# Substitutions in a nanobody against a type I restriction enzyme

The target is the R subunit of a type I restriction enzyme.

Target sequence: MQAEKELAVALQEKTPQAALTELFLELKTDQTPAVVERIVADIDAIVRVVRFPGWQQSNQGEREVQKNLRKALLKYKLHKDQLLFDRAYGYIKEYY

Starting nanobody, numbered sequentially along the chain: EVQLVESGGGLVQPGGSLTLSCAASGSTFSPDGMAWYRQAPGKKRELVAGIFGGLPPDYMDSVKGRFTISRDNAKNSVYLQMNSLRAEDTAVYYCTAAYIDDDTVDVLEYWGQGTLVTVSS

The two are predicted to dock like this:
Amino acid sequence: MQAEKELAVALQEKTPQAALTELFLELKTDQTPAVVERIVADIDAIVRVVRFPGWQQSNQGEREVQKNLRKALLKYKLHKDQLLFDRAYGYIKEYY
Amino acid sequence: EVQLVESGGGLVQPGGSLTLSCAASGSTFSPDGMAWYRQAPGKKRELVAGIFGGLPPDYMDSVKGRFTISRDNAKNSVYLQMNSLRAEDTAVYYCTAAYIDDDTVDVLEYWGQGTLVTVSS
Repeated sequence: MQAEKELAVALQEKTPQAALTELFLELKTDQTPAVVERIVADIDAIVRVVRFPGWQQSNQGEREVQKNLRKALLKYKLHKDQLLFDRAYGYIKEYY
Repeated sequence: EVQLVESGGGLVQPGGSLTLSCAASGSTFSPDGMAWYRQAPGKKRELVAGIFGGLPPDYMDSVKGRFTISRDNAKNSVYLQMNSLRAEDTAVYYCTAAYIDDDTVDVLEYWGQGTLVTVSS
């Protein structure tokens, strides 16, 4: 119980970039760590421009963030990988 | 239907310059991304330069400092200024435009027919 709570707290203290980095390394094994860092940095930058407090409870807010996730992925030709998109968006909802 | 009209290709000497232009028509919405790809004979198509949403322009390493991509949002157009051209820049250059659906967030990509750039003495 205590150890599980401590692990859960440590995982919740991850930065959004760290969480996304782990995801991309898990799902896109053909990307170098340097390229993954660039992808994550681009996602972070473009999401922060459009997000606002409470965006997760707004159809307009969610759509705008999703569109910008697609734009970032498009640059790296990752925009057609639906599993990647769905997982990345889930992490963005949780951490941003 | 979205159509891309490319122009500006031609024959040029090494060290010369060309400006490629591409306009997207057939949609009331601006493209979410525009880019130039190129394909030389016997090689894979490769991204040369692109502008994707609010992200900084992206360039392949071999063209950095020589090529500049720019975009005119009012005309839904993208331009590629190519300076200090080399023989290895010889290729068919393709304009692309991508649109992200507001409702589904799916991406629709459109490709031009290509414009030939030949760098030769």

Every gain, loss and tie described here, like every structure, is computed rather than measured.

## Trial 1

The binder takes threonine in place of Leu55 in CDR2 and serine in place of Ile100 in CDR3. Leu55 rests against target Asp42, Ile46 and Ala72, and Ile100 against target Lys67, Arg70 and Lys71.

The way I see it, the pair is a large loss for predicted binding. No reliable bound arrangement emerges. Both substitutions remove hydrophobic surface, a likely cause, though their effects cannot be separated.

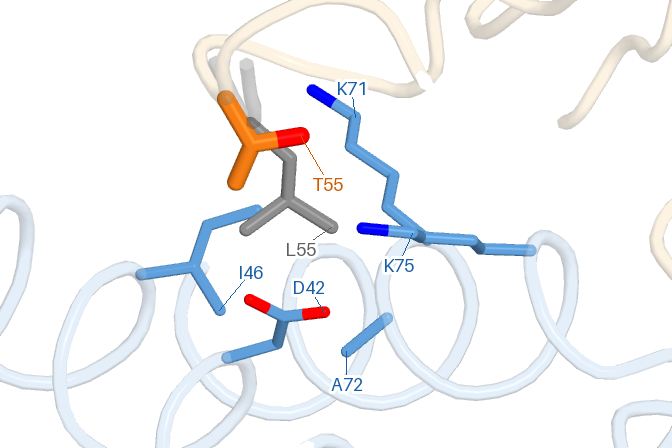
Threonine (orange) in place of Leu55 (gray), overlaid on the earlier pose, with target Asp42, Ile46 and Ala72 in blue. Dashes in these pictures mark polar contacts in a single prediction; only those that persist from model to model count as bonds in the text.

## Trial 2

Serine goes in place of Pro56, a CDR2 residue that only grazes target Lys75.

Predicted binding verdict: improved, making this variant the incumbent, or best design so far. Ser56 hydrogen-bonds to Lys75, including through backbone. That probably explains the gain, since serine offers a hydroxyl and a backbone NH that proline lacks. The gain comes even though binder Asp32 and Asp58 lose their salt bridges to target Lys71 and Arg38, and binder Lys64 nears the similarly charged Arg38.

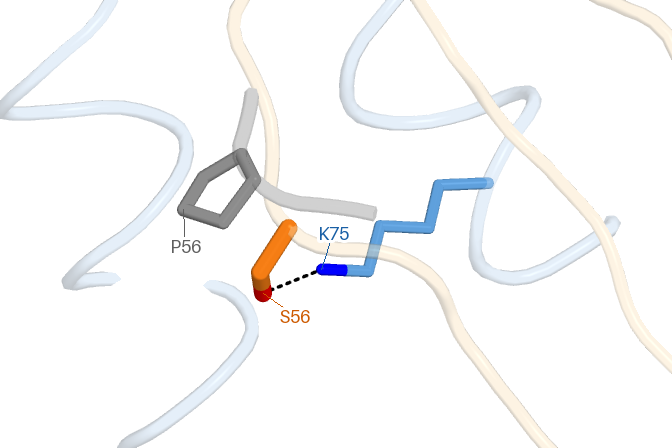
Serine in place of Pro56, beside target Lys75.

## Trial 3

The binder receives glutamate in place of Asp32 in CDR1 and leucine in place of Ile100. Asp32 now just brushes target Lys71, while Ile100 lies against Lys67, Arg70 and Lys71.

In terms of predicted binding, the pair leaves the binder far inferior to the incumbent. The variant cannot be placed confidently. Both substitutions preserve chemical character, so side-chain shape or length may matter at one or both sites.

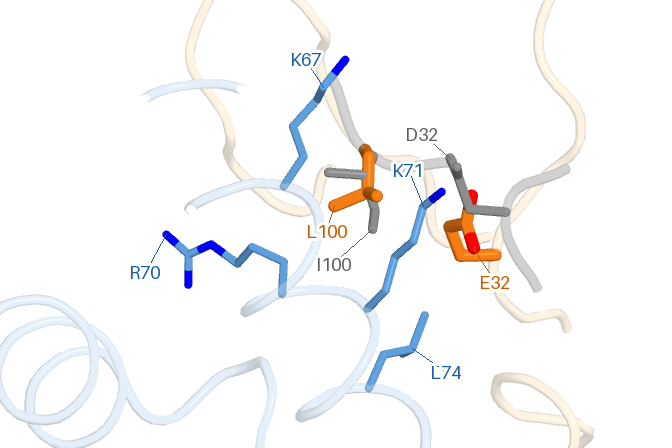
Leucine in place of Ile100 and glutamate in place of Asp32, near target Lys67, Arg70 and Lys71.

## Trial 4

Serine goes in place of Val107, which sits in CDR3 against target Arg70 and His79.

As I read the prediction, this is a large loss for binding. The binder's position becomes uncertain. A small polar side chain probably cannot replace valine's nonpolar contact with the arginine and histidine.

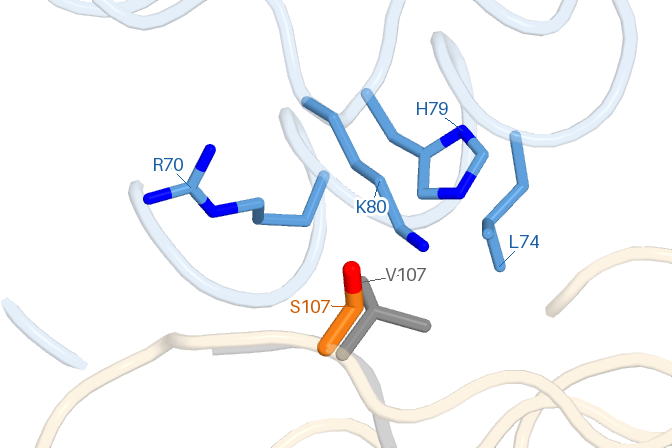
Serine in place of Val107, with target Arg70, Leu74, His79 and Lys80.

## Trial 5

CDR3 takes tyrosine in place of Ala98, which touches target Leu74.

Computed binding verdict: steady, so the incumbent keeps alanine. Tyr98 also touches Leu74, and binder Asp32 regains its packing and salt bridge with target Lys71. The ring seems to be accommodated without finding a new partner.

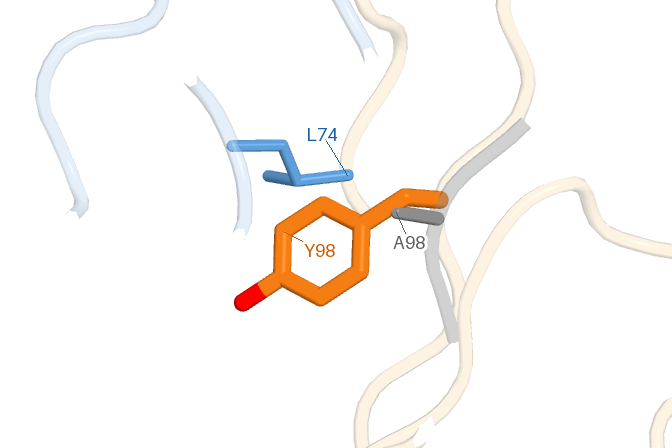
Tyrosine in place of Ala98, beside target Leu74.

## Trial 6

Arginine goes in place of Glu109, a CDR3 residue that forms a salt bridge with target Lys80.

For binding the target, arginine is expected to make the binder far inferior to the incumbent. No convincing complex results. Reversing the charge presumably turns attraction to Lys80 into repulsion.

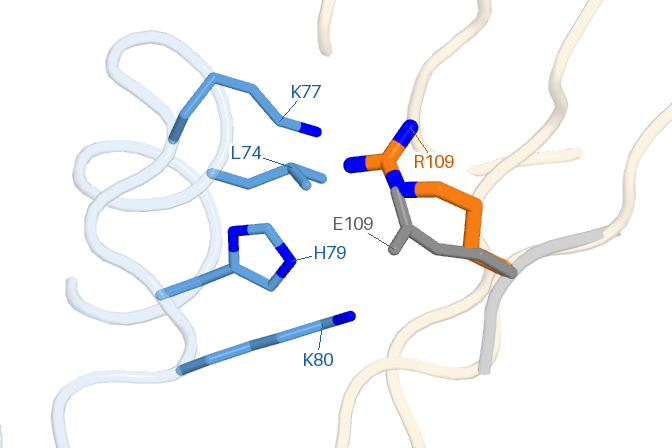
Arginine in place of Glu109, overlaid on the earlier pose near target Lys77, His79 and Lys80.

## Trial 7

CDR3 receives threonine in place of Val105 and methionine in place of Val107. Val105 contacts target Gln66 and Lys67 and makes a backbone hydrogen bond with Arg70. Val107 leans on target Arg70 and His79.

To my eye, the pair is a loss for modelled binding. Thr105 reaches target Arg63 and hydrogen-bonds to Gln66, while Met107 adds target Leu74. However, binder Leu55 loses target Asp42 and Ala72, and binder Ser56 loses its backbone bond to Lys75. The loosening of CDR2 may outweigh the additions.

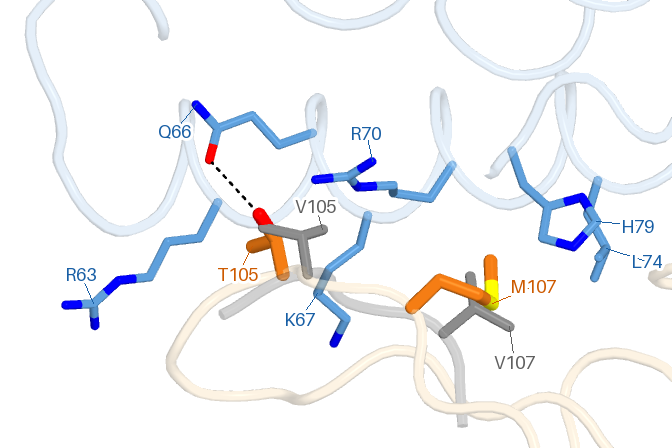
Threonine in place of Val105 and methionine in place of Val107, with target Arg63, Gln66, Arg70 and Leu74.

## Trial 8

The binder takes tryptophan in place of Asp32, which skims target Lys71, and leucine in place of Val105, which meets target Gln66, Lys67 and Arg70.

Predicted binding verdict: much worse. There is no trustworthy pose to inspect. Trading an acid for a bulky ring near a lysine could be costly, but the leucine may also contribute.

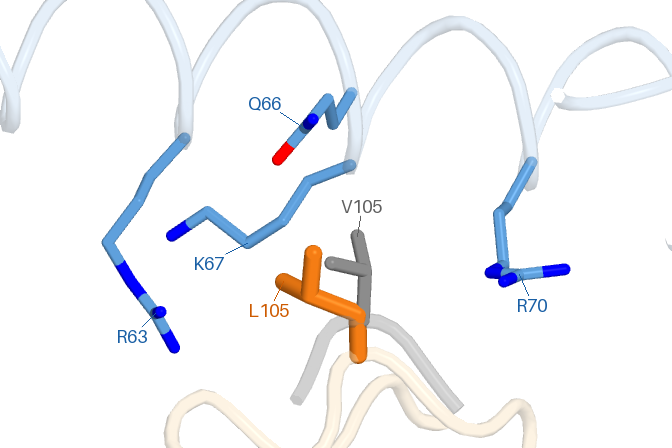
Leucine in place of Val105, with target Arg63, Gln66, Lys67 and Arg70.

## Trial 9

Tyrosine goes in place of both Asp58 and Val105 in the binder. Asp58, in CDR2, lies against target Lys75, and Val105 meets target Gln66, Lys67 and Arg70.

In terms of computed binding, the pair makes the binder superior to the incumbent, and both substitutions carry forward. Tyr58 stays against Lys75. Tyr105 keeps valine's contacts, adds packing with target Arg63, Arg70 and Phe85, and hydrogen-bonds to Gln66. Binder Phe52 and Leu55 now reach target Lys71, and binder Val107 takes over from Ala98 against target Leu74. Broader packing plausibly helps, but neither tyrosine can be credited alone.

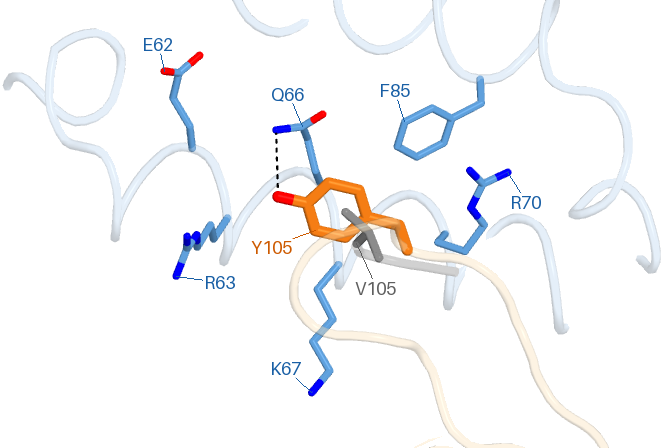
Tyrosine in place of Val105, with target Arg63, Gln66, Arg70 and Phe85.

## Trial 10

CDR2 takes tyrosine in place of Leu55, which nestles among target Asp42, Ile46, Lys71, Ala72 and Lys75.

The way I see it, this is a large predicted loss for binding. The variant finds no dependable placement. A space that suits leucine is probably too tight for a long, rigid ring.

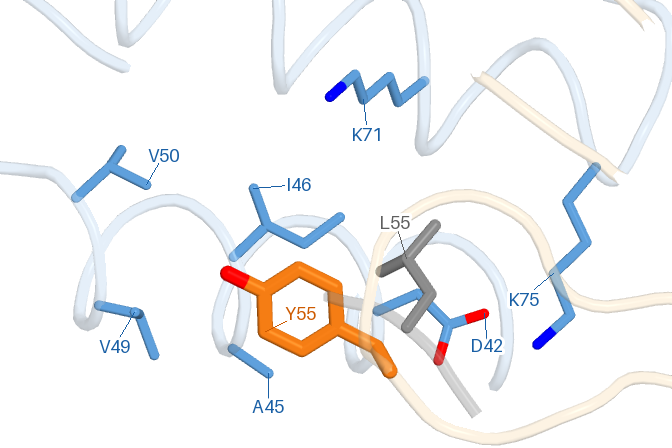
Tyrosine in place of Leu55, among target Asp42, Ile46, Lys71 and Lys75.

## Trial 11

Glutamate goes in place of Gly53, a CDR2 residue with a backbone hydrogen bond to target Lys71.

Modelled binding verdict: about the same, so glycine stays. The bond persists, and binder Tyr37 gains contact with target Lys77. The new acid forms no salt bridge, which may be why it adds little.

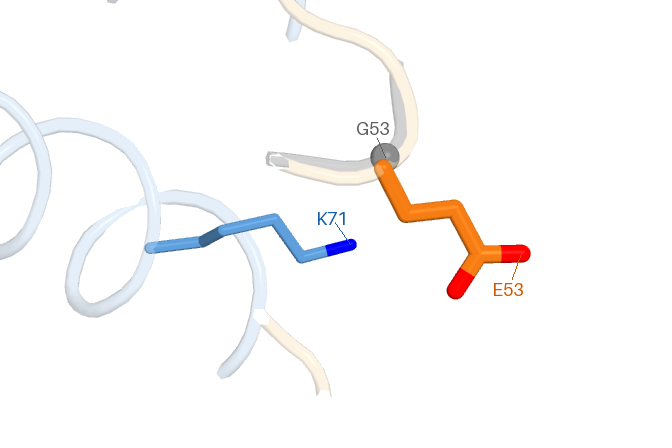
Glutamate in place of Gly53, beside target Lys71.

## Trial 12

CDR2 receives isoleucine in place of Gly54, which hardly reaches target Ile46, and threonine in place of Ser56, which hydrogen-bonds to target Lys75.

As a partner for the target, this variant is predicted to be far inferior to the incumbent. Ile54 meets target Ile46 and Val49, and Thr56 keeps the bonds to Lys75. Target Lys71 regains binder Asp32 but loses Phe52 and Gly53. The contacts do not clearly explain so large a drop, though the loop may need glycine's flexibility.

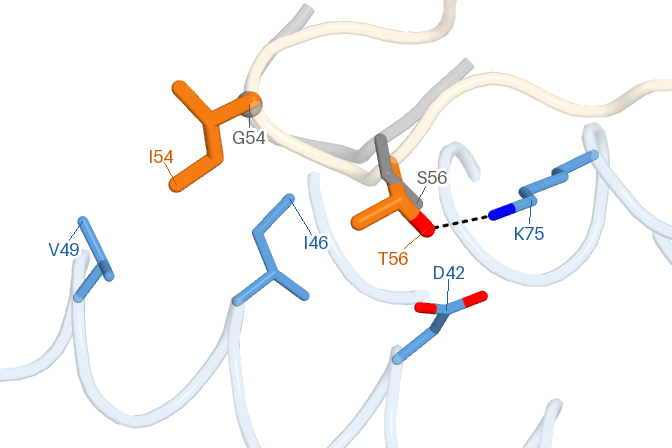
Threonine in place of Ser56 and isoleucine in place of Gly54, with target Ile46, Val49 and Lys75.

## Trial 13

The binder takes tyrosine in place of Ser56, the hydrogen-bonding partner of target Lys75, and tryptophan in place of Ala98, now only lightly touching target Leu74.

I read the pair as a large loss for computed binding. How the variant would sit is unresolved. Either large ring could crowd the interface, and serine's bonds may be forfeited.

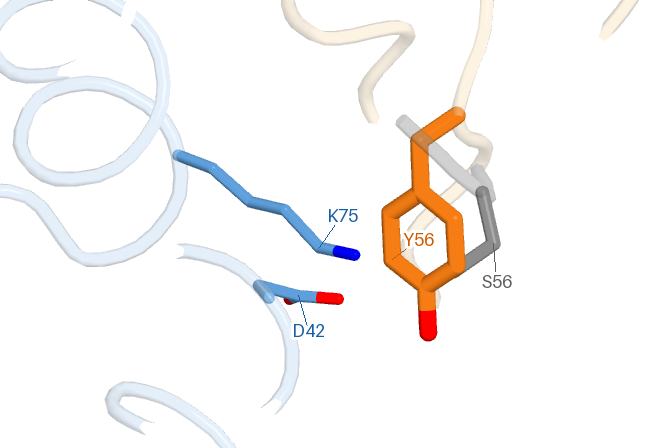
Tyrosine in place of Ser56, overlaid on the earlier pose near target Asp42 and Lys75.

## Trial 14

Valine goes in place of binder Ile100, which lies across target Lys67, Arg70 and Lys71.

Predicted binding verdict: much worse. Removing a single carbon leaves no reliable complex. Lysine and arginine carry their charges on long hydrocarbon stems, and isoleucine's full reach seems necessary to cover them.

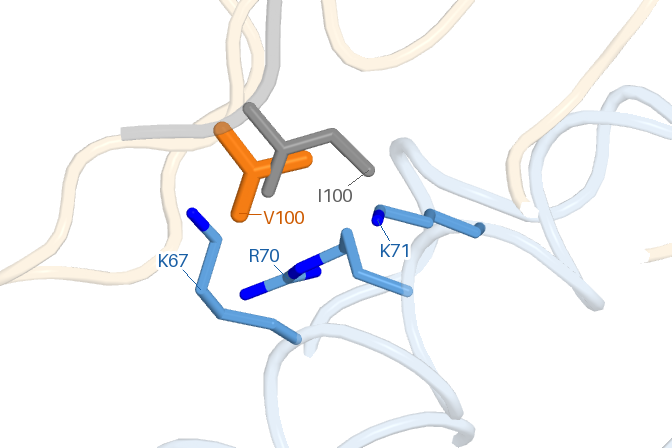
Valine in place of Ile100, with target Lys67, Arg70 and Lys71.

## Trial 15

The binder receives tyrosine in place of Gly54, which grazes target Ile46, and glutamate in place of Asp102, the CDR3 salt-bridge partner of target Lys67.

In terms of expected binding, the pair puts the binder far below the incumbent. No clear pose emerges. Tyrosine might distort CDR2, or the longer acid might misalign the salt bridge.

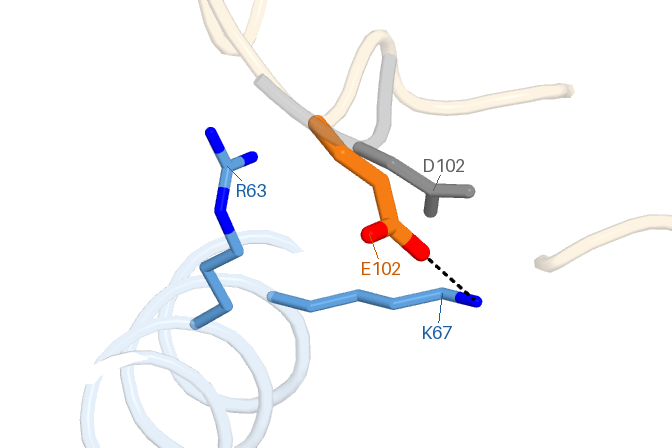
Glutamate in place of Asp102, with target Arg63 and Lys67.

## Trial 16

Valine goes in place of binder Ala98, which makes only glancing contact with target Leu74.

As I see it, this is a large loss for predicted binding, with no credible bound structure. Size alone is an unlikely cause, since an earlier incumbent tolerates tyrosine here. Valine's branching next to the backbone may instead disturb the base of CDR3.

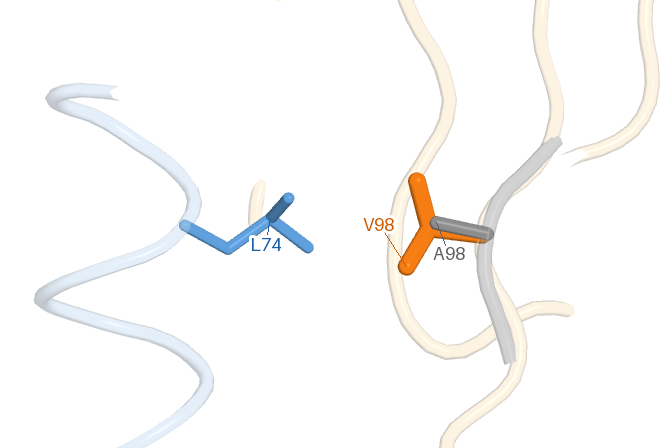
Valine in place of Ala98, overlaid on the earlier pose beside target Leu74.

## Trial 17

The binder takes glutamate in place of Phe52 and proline in place of Tyr105. Phe52, in CDR2, covers target Lys71, Leu74 and Lys75, while Tyr105 spans target Arg63, Gln66, Lys67, Arg70 and Phe85.

Computed binding verdict: sharply worsened. Glu52 keeps the same neighbours, but Pro105 merely brushes target Arg70 and Gln82, without tyrosine's hydrogen bonds. Binder Val107 loses target Arg70 and Leu74, although Ala98 regains Leu74. Proline probably disrupts this stretch of CDR3, and an acid beside Leu74 may add to the cost.

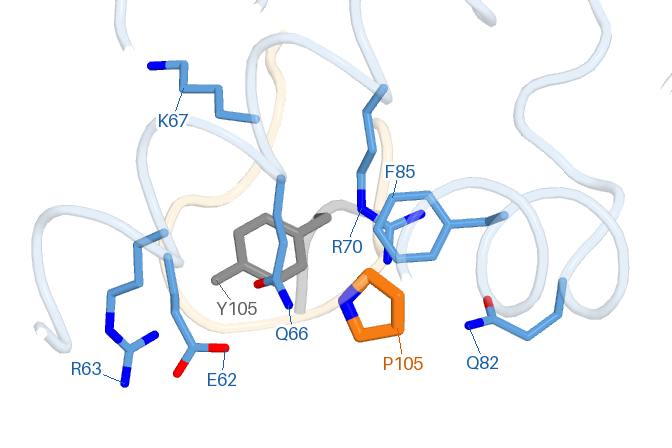
Proline in place of Tyr105, with target Gln66, Arg70, Gln82 and Phe85.

## Trial 18

The binder receives tyrosine in place of Phe52 and valine in place of Tyr105. Phe52 contacts target Lys71, Leu74 and Lys75, and Tyr105 contacts target Arg63, Gln66, Lys67, Arg70 and Phe85.

In terms of predicted binding, the pair makes the binder superior to the incumbent, and both are kept. Tyr52 retains phenylalanine's partners, while Val105 holds only Gln66, Lys67 and the backbone bond to Arg70. Binder Asp103 gains a backbone hydrogen bond with target Arg63, binder Tyr37 meets target Lys77, and binder Val107 leaves target Leu74. These shifts may favor the pair, but neither substitution is tested alone.

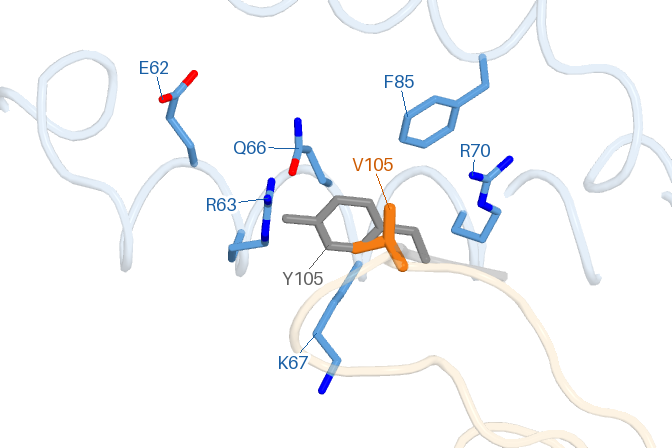
Valine in place of Tyr105, with target Arg63, Gln66, Lys67 and Arg70.

## Trial 19

The binder takes aspartate in place of Pro57, which skims target Lys75 from CDR2, and glutamine in place of Ile100, which covers target Lys67, Arg70 and Lys71.

My reading is a large loss for modelled binding. Asp57 remains peripheral. Gln100 touches Lys67 and hydrogen-bonds to its backbone but gives up Arg70 and Lys71. That lost packing probably outweighs a new salt bridge from binder Asp106 to Arg70 and renewed contact between binder Val107 and target Leu74.

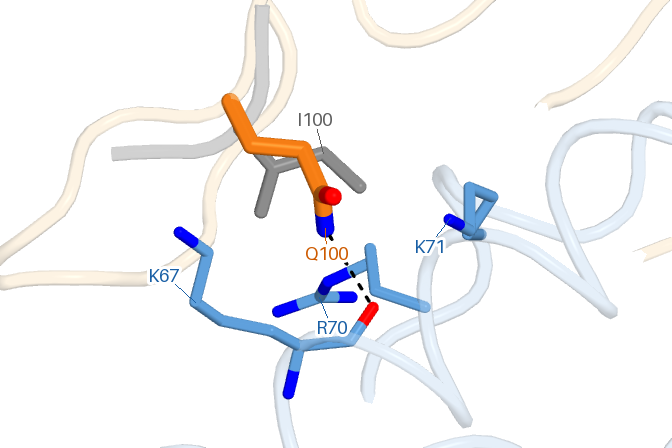
Glutamine in place of Ile100, with target Lys67, Arg70 and Lys71.

## The resulting design

The best design overall comes from trial 18. It carries tyrosine in place of Phe52, serine in place of Pro56 and tyrosine in place of Asp58, with position 105 back at valine. Its predicted binding is far better than that of the starting nanobody, and its interface is modelled with moderate confidence.

Final sequence: EVQLVESGGGLVQPGGSLTLSCAASGSTFSPDGMAWYRQAPGKKRELVAGIYGGLSPYYMDSVKGRFTISRDNAKNSVYLQMNSLRAEDTAVYYCTAAYIDDDTVDVLEYWGQGTLVTVSS

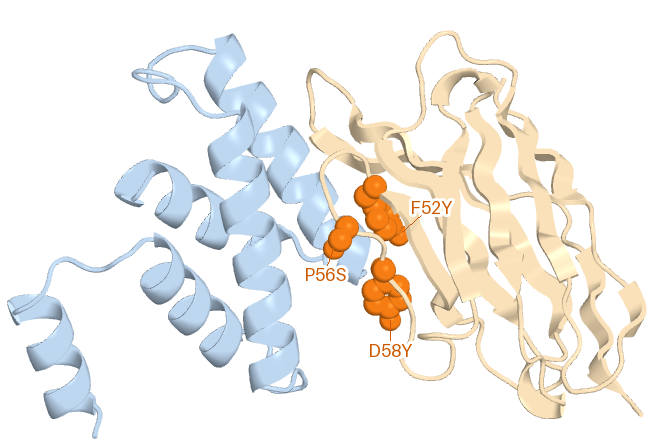
The final complex, with the target pale blue, the binder pale orange and side chains that differ from the start as orange spheres.

## What this target wants from a binder

The predictions favor well-fitted nonpolar and aromatic side chains lying along the lysines and arginines of a largely helical site. In CDR3, that means isoleucine at 100 against target Lys67, Arg70 and Lys71, and valine at 107 against Arg70 and His79. Position 105 accommodates valine or tyrosine, both preserving the backbone bond to Arg70. Binder Asp102 pairs with target Lys67, and glutamate is strongly preferred to arginine at binder position 109.

In CDR2, the predictions favor leucine at 55 beside target Ile46 and Ala72, and serine at 56 hydrogen-bonding to target Lys75. Tyrosines at 52 and 58 also lie against Lys75, though their support comes only from paired substitutions.

They disfavor shortening binder Ile100, serine at 107, tyrosine at 55 and valine at 98. Proline at 105 and bulk at 54 also look risky, on paired evidence alone. Added contacts do not guarantee better predicted binding, so judge each substitution by what the rest of the interface keeps.